# Side-chain variants of a minibinder against a CarboxypepD_reg-like protein

The target, a CarboxypepD_reg-like domain-containing protein from Flavobacteriaceae, presents a surface on which aromatic and aliphatic side chains lie among polar and charged groups. A binder has to cover the nonpolar parts without leaving their polar neighbours cut off from both water and a partner. The binder examined here is a helical minibinder of 64 residues.

Target sequence: MKQILYIALFFISALSYAQSTGSINGNLLDFESNNQPLMFAKVSIKETGATVLSDEKGVFKFKNLNDGEYTLVSSFTGYNTKETKITVASNKIVTAKIVLEASTISLEDLVATMASADNSSSSTVNN

Starting binder sequence: SNEEEAEEERLSKLQSLSRLLVAYKRYMRMLREHGDGGAAAEEVALVASKRAATRVKLRAVLNQ

Folding the sequences together gives this model.
Amino acid sequence: MKQILYIALFFISALSYAQSTGSINGNLLDFESNNQPLMFAKVSIKETGATVLSDEKGVFKFKNLNDGEYTLVSSFTGYNTKETKITVASNKIVTAKIVLEASTISLEDLVATMASADNSSSSTVNN
Amino acid sequence: SNEEEAEEERLSKLQSLSRLLVAYKRYMRMLREHGDGGAAAEEVALVASKRAATRVKLRAVLNQ
Repeated sequence: MKQILYIALFFISALSYAQSTGSINGNLLDFESNNQPLMFAKVSIKETGATVLSDEKGVFKFKNLNDGEYTLVSSFTGYNTKETKITVASNKIVTAKIVLEASTISLEDLVATMASADNSSSSTVNN
Repeated sequence: SNEEEAEEERLSKLQSLSRLLVAYKRYMRMLREHGDGGAAAEEVALVASKRAATRVKLRAVLNQ
């Protein structure tokens, strides 16, 4: 497709990152545990498709972003997906604090998750 | 590359372990809120033991 061809020509890539040096640093927090870090949750930028996981301290980072408004989509299994709008400026690091809240919690979902770790029959019921 | 595939597998494992830790924590909370009594307390202790073992696994993956 056209975007891959344009990127492969390097002229566009060189111009792009001469213009794009903005960054987002953020923390994902778990509302259900008094805002403790939420480790290894997924954060995606809707506009670029970039996806990262928060680390063991709940920290995530996006680098090399052009100026503009971005929509961060933060998700974790069992939690409500949250969209957060962030405005990025060149040569700036924008900080974000995103708190995720649990979605509807069913006992069945929790049991299935724990049973997968034990290789128990819950995950195999629907074989 | 093989290094990239190994790192992706490691990150996938970390995410799975994190989801499991959250599931244990929330299940114990549900037991405390709805299952009060000796039977619920005994199950909370069992799940807490599984959560502790899972945290050890997560730490091992982080150090590997």

All structures and binding outcomes are predictions, with no measurements behind them. Each variant is made from the best design so far and compared with it. Residues belong to the binder unless identified as the target's.

## S18A

Should S18A be adopted, the target is predicted to be held more weakly. The mutation removes a hydroxyl from helix 1. Neither the starting design nor the variant can be placed reliably on the target, so contacts cannot explain the loss. S18 stays.

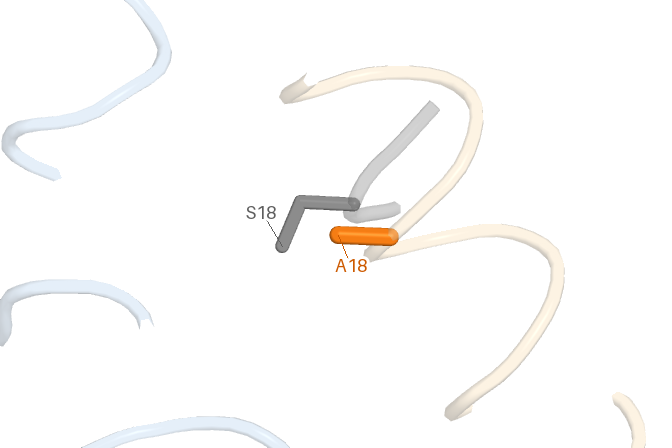
S18A, with the old binder laid onto the new pose, the old side chain gray and the new one orange; target residues, blue in close-ups, are too distant to be drawn here. Throughout, dashed lines are the polar contacts of just the one model drawn; the description keeps to bonds found in a majority of the models.

## Q15D

Bearing Q15D, the binder is expected to bind less strongly. Aspartate is shorter than glutamine, charged and a poorer helix former, which may disadvantage helix 1. The binding mode is uncertain with either residue, and Q15 is retained.

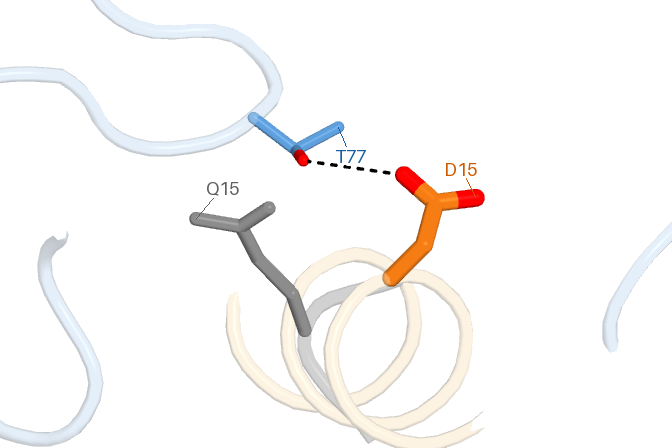
Q15D and target T77, with the old binder laid onto the new pose.

## L20Q

For this binder, L20Q hinders predicted binding. A polar amide replaces a nonpolar side chain on helix 1, possibly costing hydrophobic burial, although neither design gives a dependable complex in which to check. L20 is kept.

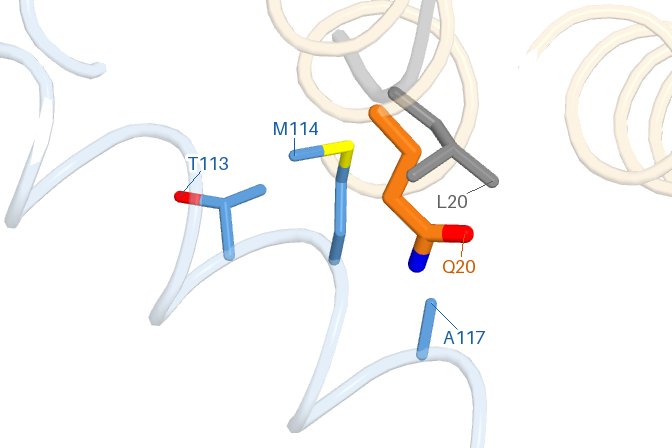
L20Q with target T113, M114 and A117.

## R19S and V47I

Computed binding strength for the variant with R19S and V47I seems lower than for the best design so far. Helix 1 loses a positive charge and helix 2 gains a slightly larger branched side chain. The complex remains ill-defined and the two effects cannot be separated. Neither mutation is kept.

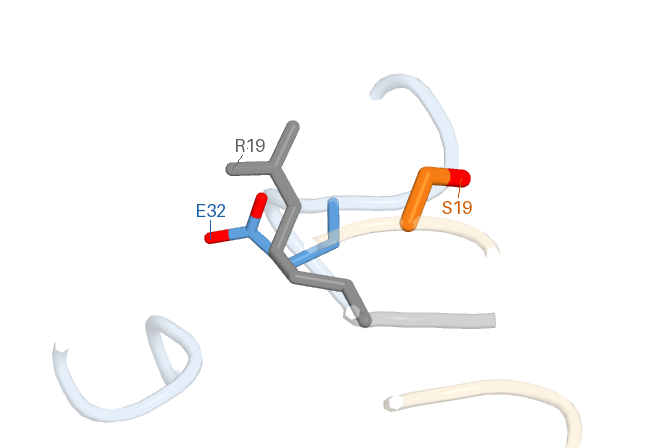
R19S and target E32, with the old binder laid onto the new pose.

## K57E

In the calculations, K57E appears to boost binding. The binder now takes up a well-defined position, yet E57, on helix 2, makes no lasting contact with the target. The benefit may be indirect: a carboxylate could ease repulsion among the binder's many lysines and arginines and steady its fold. K57E is carried forward.

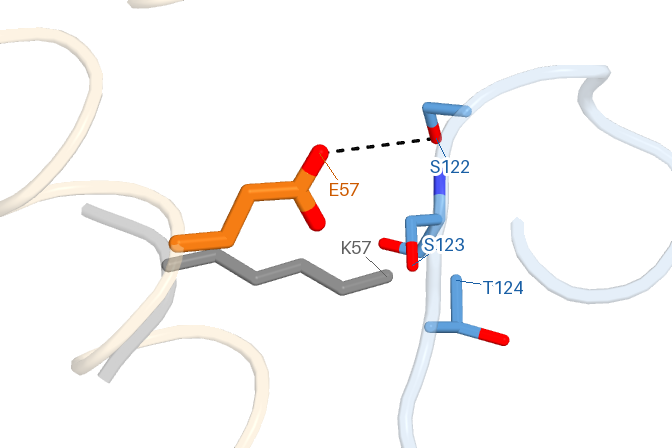
K57E with target S122, S123 and T124.

## Y24M and K50M

Should Y24M and K50M be adopted, the target is expected to be held far more weakly. Beforehand, Y24 on helix 1 rests against target M114, and K50 on helix 2 forms a salt bridge with target D118. The variant has no reliable binding mode. Methionine cannot supply that charge pair, but this comparison isolates neither mutation, and both are dropped.

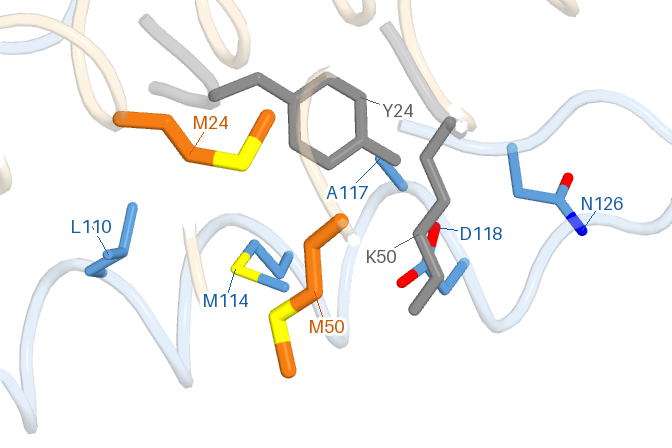
Y24M and K50M with target L110, M114, A117, D118 and N126.

## Q15M

Bearing Q15M, the binder is predicted to bind much less strongly. Q15 lies against F40 and L53 on the target's strands, whereas with methionine the placement becomes uncertain. Although these neighbours are nonpolar, the position may need a polar tip that can remain in water. Q15 stays.

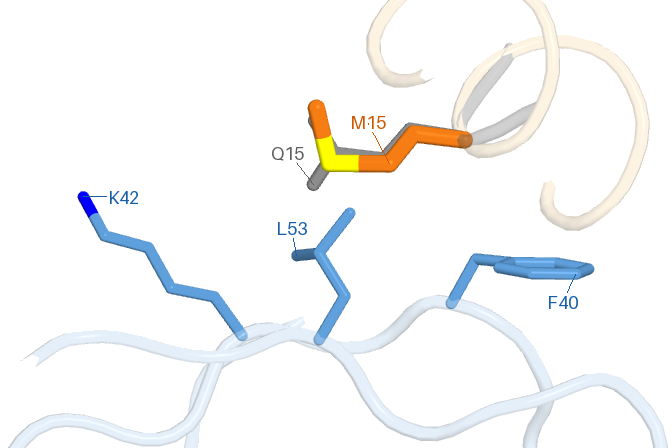
Q15M laid onto the earlier design's pose, with target F40, K42 and L53.

## Q15W

For this binder, Q15W greatly hinders modelled binding. The defined complex is lost, perhaps because an indole is too bulky for the space glutamine fills beside target F40 and L53. With aspartate and methionine also unfavorable, glutamine's combination of length and neutral polarity seems to matter, and it is retained.

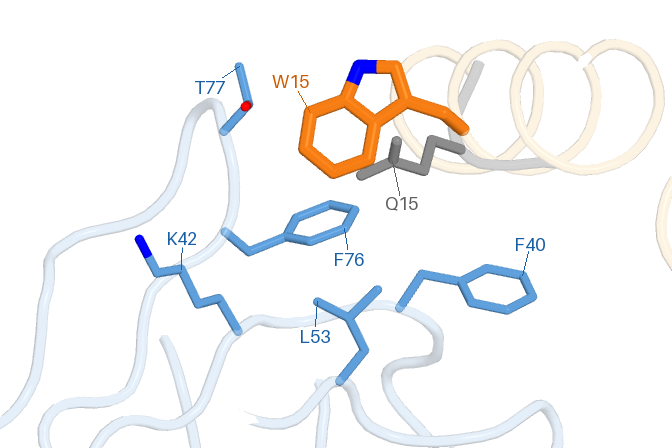
Q15W with target F40, K42, L53, F76 and T77.

## L14I

Predicted binding strength for the L14I variant seems lower than for the best design so far. L14 on helix 1 meets the ring of target F40, while the isoleucine variant cannot be positioned with confidence. The two residues are isomers, so branching nearer the backbone probably spoils the fit or the helix. L14 is kept.

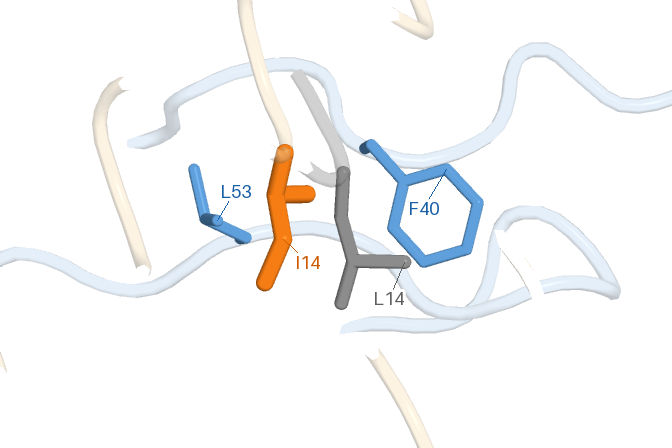
L14I with target F40 and L53.

## K13E

In the calculations, K13E appears to compromise binding severely. K13 on helix 1 has no persistent target partner in this design, so no lost contact explains why the complex becomes ill-defined. Reversing its charge may upset electrostatics within the binder or near acidic target residues. K13 stays.

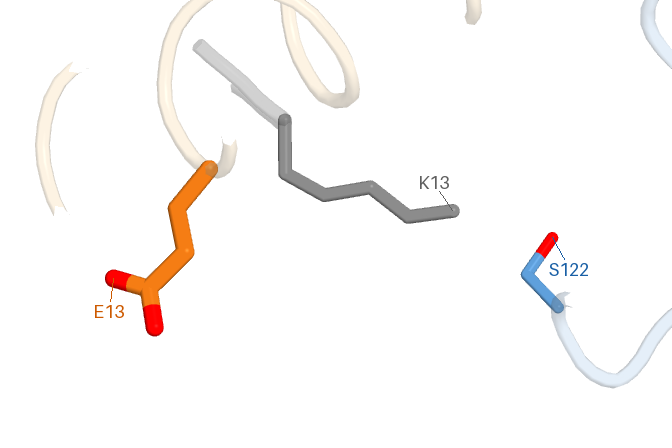
K13E laid onto the earlier design's pose, with target S122.

## A40D

Should A40D be adopted, the modelled hold on the target becomes far weaker. A40 on helix 2 does not consistently touch the target, yet the variant has no settled binding mode. Contacts offer no explanation, though exchanging a strong helix former for aspartate could destabilize the fold. The mutation is discarded.

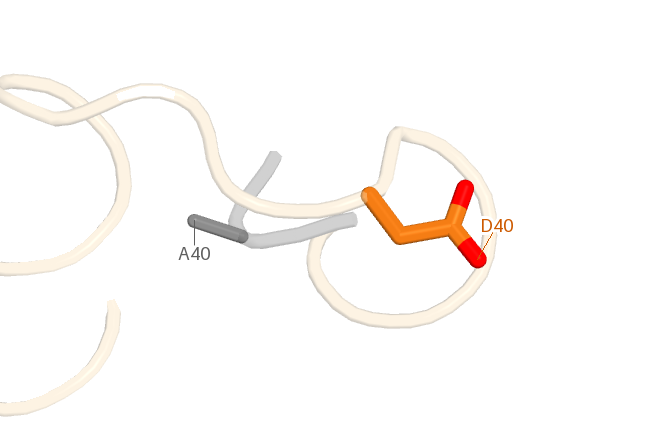
A40D laid onto the earlier design's pose, with no target residue near enough to draw.

## E57Y

Bearing E57Y, the binder is expected to bind far less strongly. E57 has no stable target contact to lose, but tyrosine leaves the complex uncertain, as lysine does. This suggests that the position benefits from glutamate itself, beyond the mere removal of a positive charge. E57 is retained.

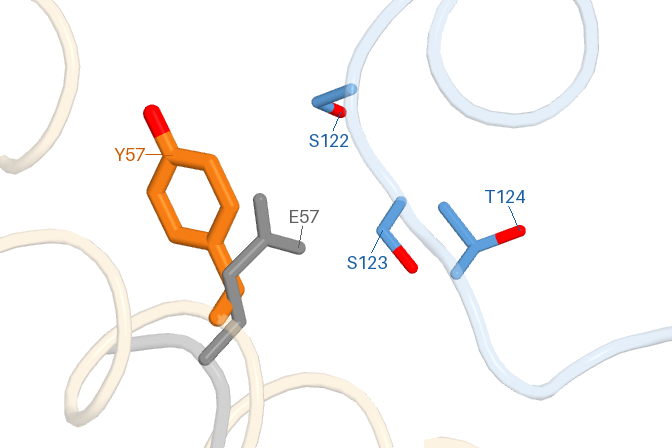
E57Y laid onto the earlier design's pose, with target S122, S123 and T124.

## K50S

For this binder, K50S sharply hinders predicted binding. Short, neutral serine cannot reproduce the salt bridge from K50 to target D118, and no dependable complex remains. Both variants lacking this lysine fare badly, which supports an important role for the charge pair. K50 is kept.

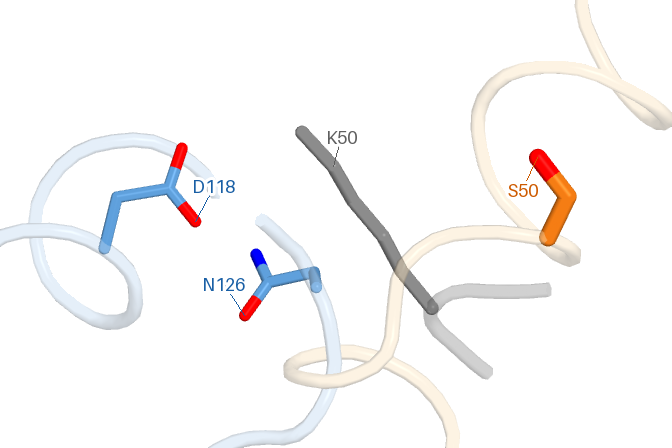
K50S laid onto the earlier design's pose, with target D118 and N126.

## R19E

Computed binding strength for the R19E variant seems far higher than for the best design so far. R19 on helix 1 lies against target loop residues F76 and T77. Glutamate preserves both contacts and adds a hydrogen bond to target T77, while L20 loses touch with target T113. A carboxylate is a good hydrogen-bond acceptor, which plausibly suits this loop better than the donor groups of arginine. R19E is carried forward.

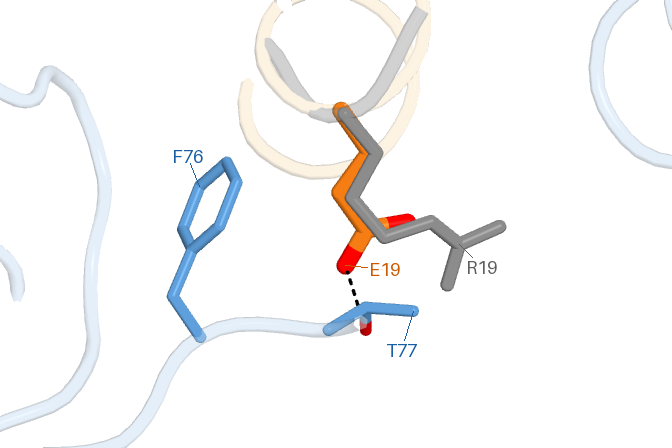
R19E with target F76 and T77.

## Y24G

In the calculations, Y24G appears to be roughly neutral. Tyrosine sits against target M114, which glycine only grazes. Elsewhere, K50 gains packing against target D118 and R59 forms a salt bridge with target E56. Either the ring contributes little or these gains offset its loss. The mutation is not adopted.

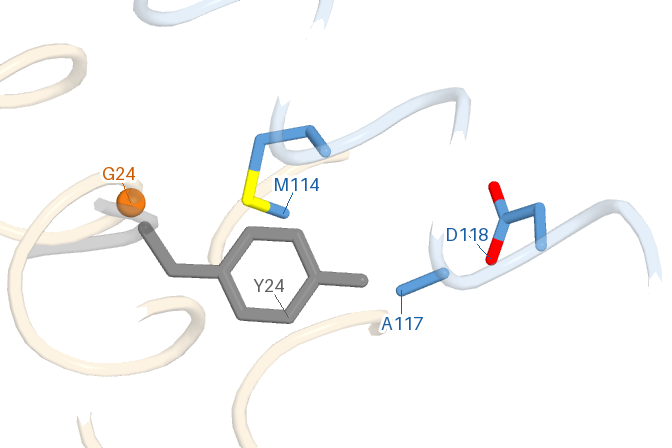
Y24G with target M114, A117 and D118.

## L58F

Should L58F be adopted, the target is predicted to be held more tightly. L58 on helix 2 contacts target F40, and phenylalanine reaches target M39 as well. The larger, flat side chain probably covers more of this nonpolar patch, where both the aromatic ring and the thioether are suitable partners. L58F is carried forward.

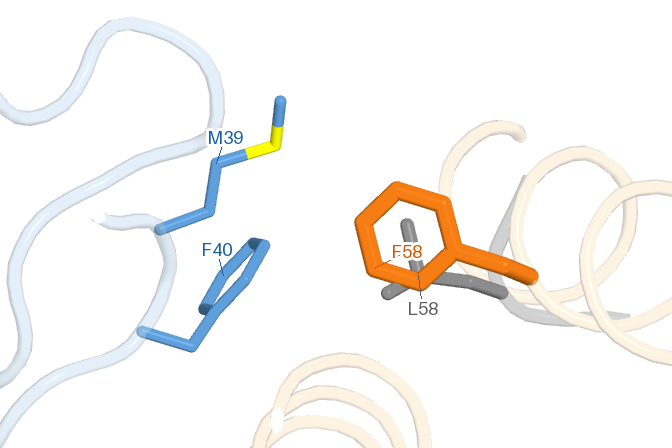
L58F with target M39 and F40.

## Y24L and R51Y

Bearing Y24L and R51Y, the binder is expected to bind more strongly. Position 24 shifts its contact along the target helix from M114 to V111, an aliphatic match for leucine. Position 51, on helix 2, has no regular target partner before or after.

Elsewhere, K13 gains a salt bridge with target D118, E19 adds a hydrogen bond to the backbone of target T77, and L20 exchanges target A117 for D118. A23 loses contact with target T113, and K25 loses its hydrogen bond to target S33. The gain may reflect this broader reseating, and neither mutation can be credited alone. Both are carried forward.

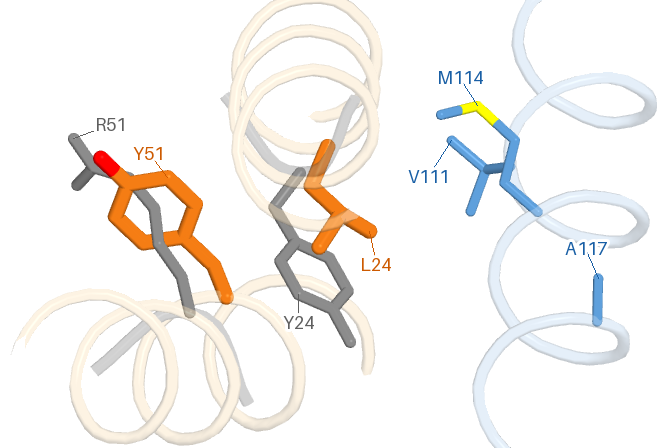
Y24L and R51Y with target V111, M114 and A117.

## K25R

For this binder, K25R is predicted to be about binding-neutral. K25 on helix 1 only brushes target Q36, whereas arginine forms a hydrogen bond to it. A bond to this loop residue may do little more than replace bonds to water. K25 stays.

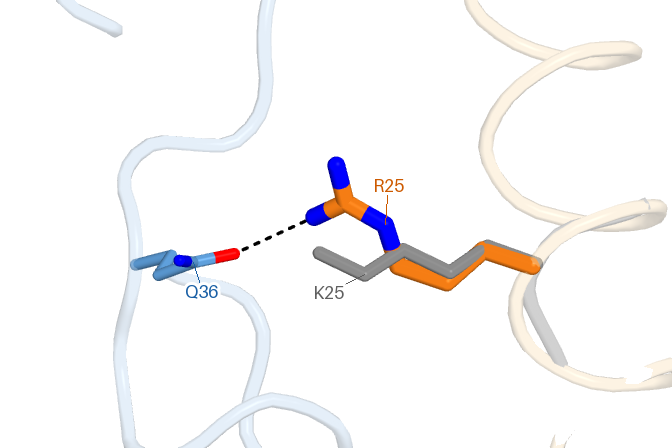
K25R with target Q36.

## L14P

Modelled binding strength for the L14P variant seems far lower than for the best design so far. The leucine that meets target F40 is gone, and the binder can no longer be placed reliably. Proline also lacks a backbone NH and probably distorts helix 1, consistent with a larger penalty than for isoleucine. L14 is retained.

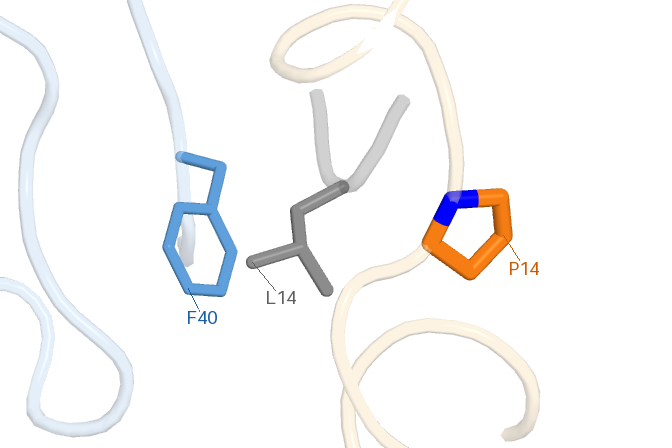
L14P laid onto the earlier design's pose, with target F40.

## The resulting design and its interface

The best design overall carries R19E, Y24L, R51Y, K57E and L58F. It is predicted to bind far better than the starting design, through a confidently modelled interface.

Final binder sequence: SNEEEAEEERLSKLQSLSELLVALKRYMRMLREHGDGGAAAEEVALVASKYAATRVEFRAVLNQ

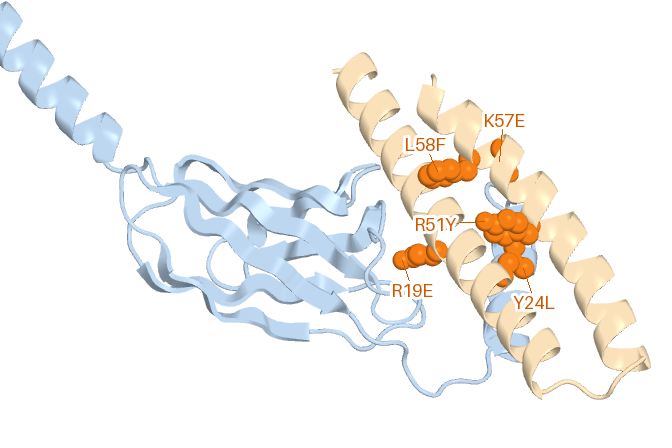
The whole final complex, with the target pale blue, the binder pale orange and side chains that differ from the start shown as orange spheres.

The predictions favor nonpolar coverage of two target regions. L14, F58 and L62 gather around target F40, with leucine preferred at 14 and phenylalanine at 58, while Q15 lies against target L53. Along the target helix, L20, A23, L24, Y27 and M30 together cover target L107, L110, V111 and M114. Position 24 does not appear to need a ring.

At the target's loops, the favored side chains combine packing with hydrogen bonds. E19 bonds to the side chain and backbone of target T77, S18 to the backbone of target M39, and R26 to the backbone of target G78, while V22 meets target F76 and Y79. The roles of V22, A23, R26, Y27, M30 and L62 rest on modelled contacts alone.

The predictions also favor lysines at 13 and 50, both paired with target D118, and glutamate at 57 despite its nearness to that same negative charge. They argue against removing those lysines, shortening S18 to alanine, replacing Q15 with an acidic or hydrophobic residue, making position 20 polar, or placing poor helix formers such as proline at 14 and aspartate at 40.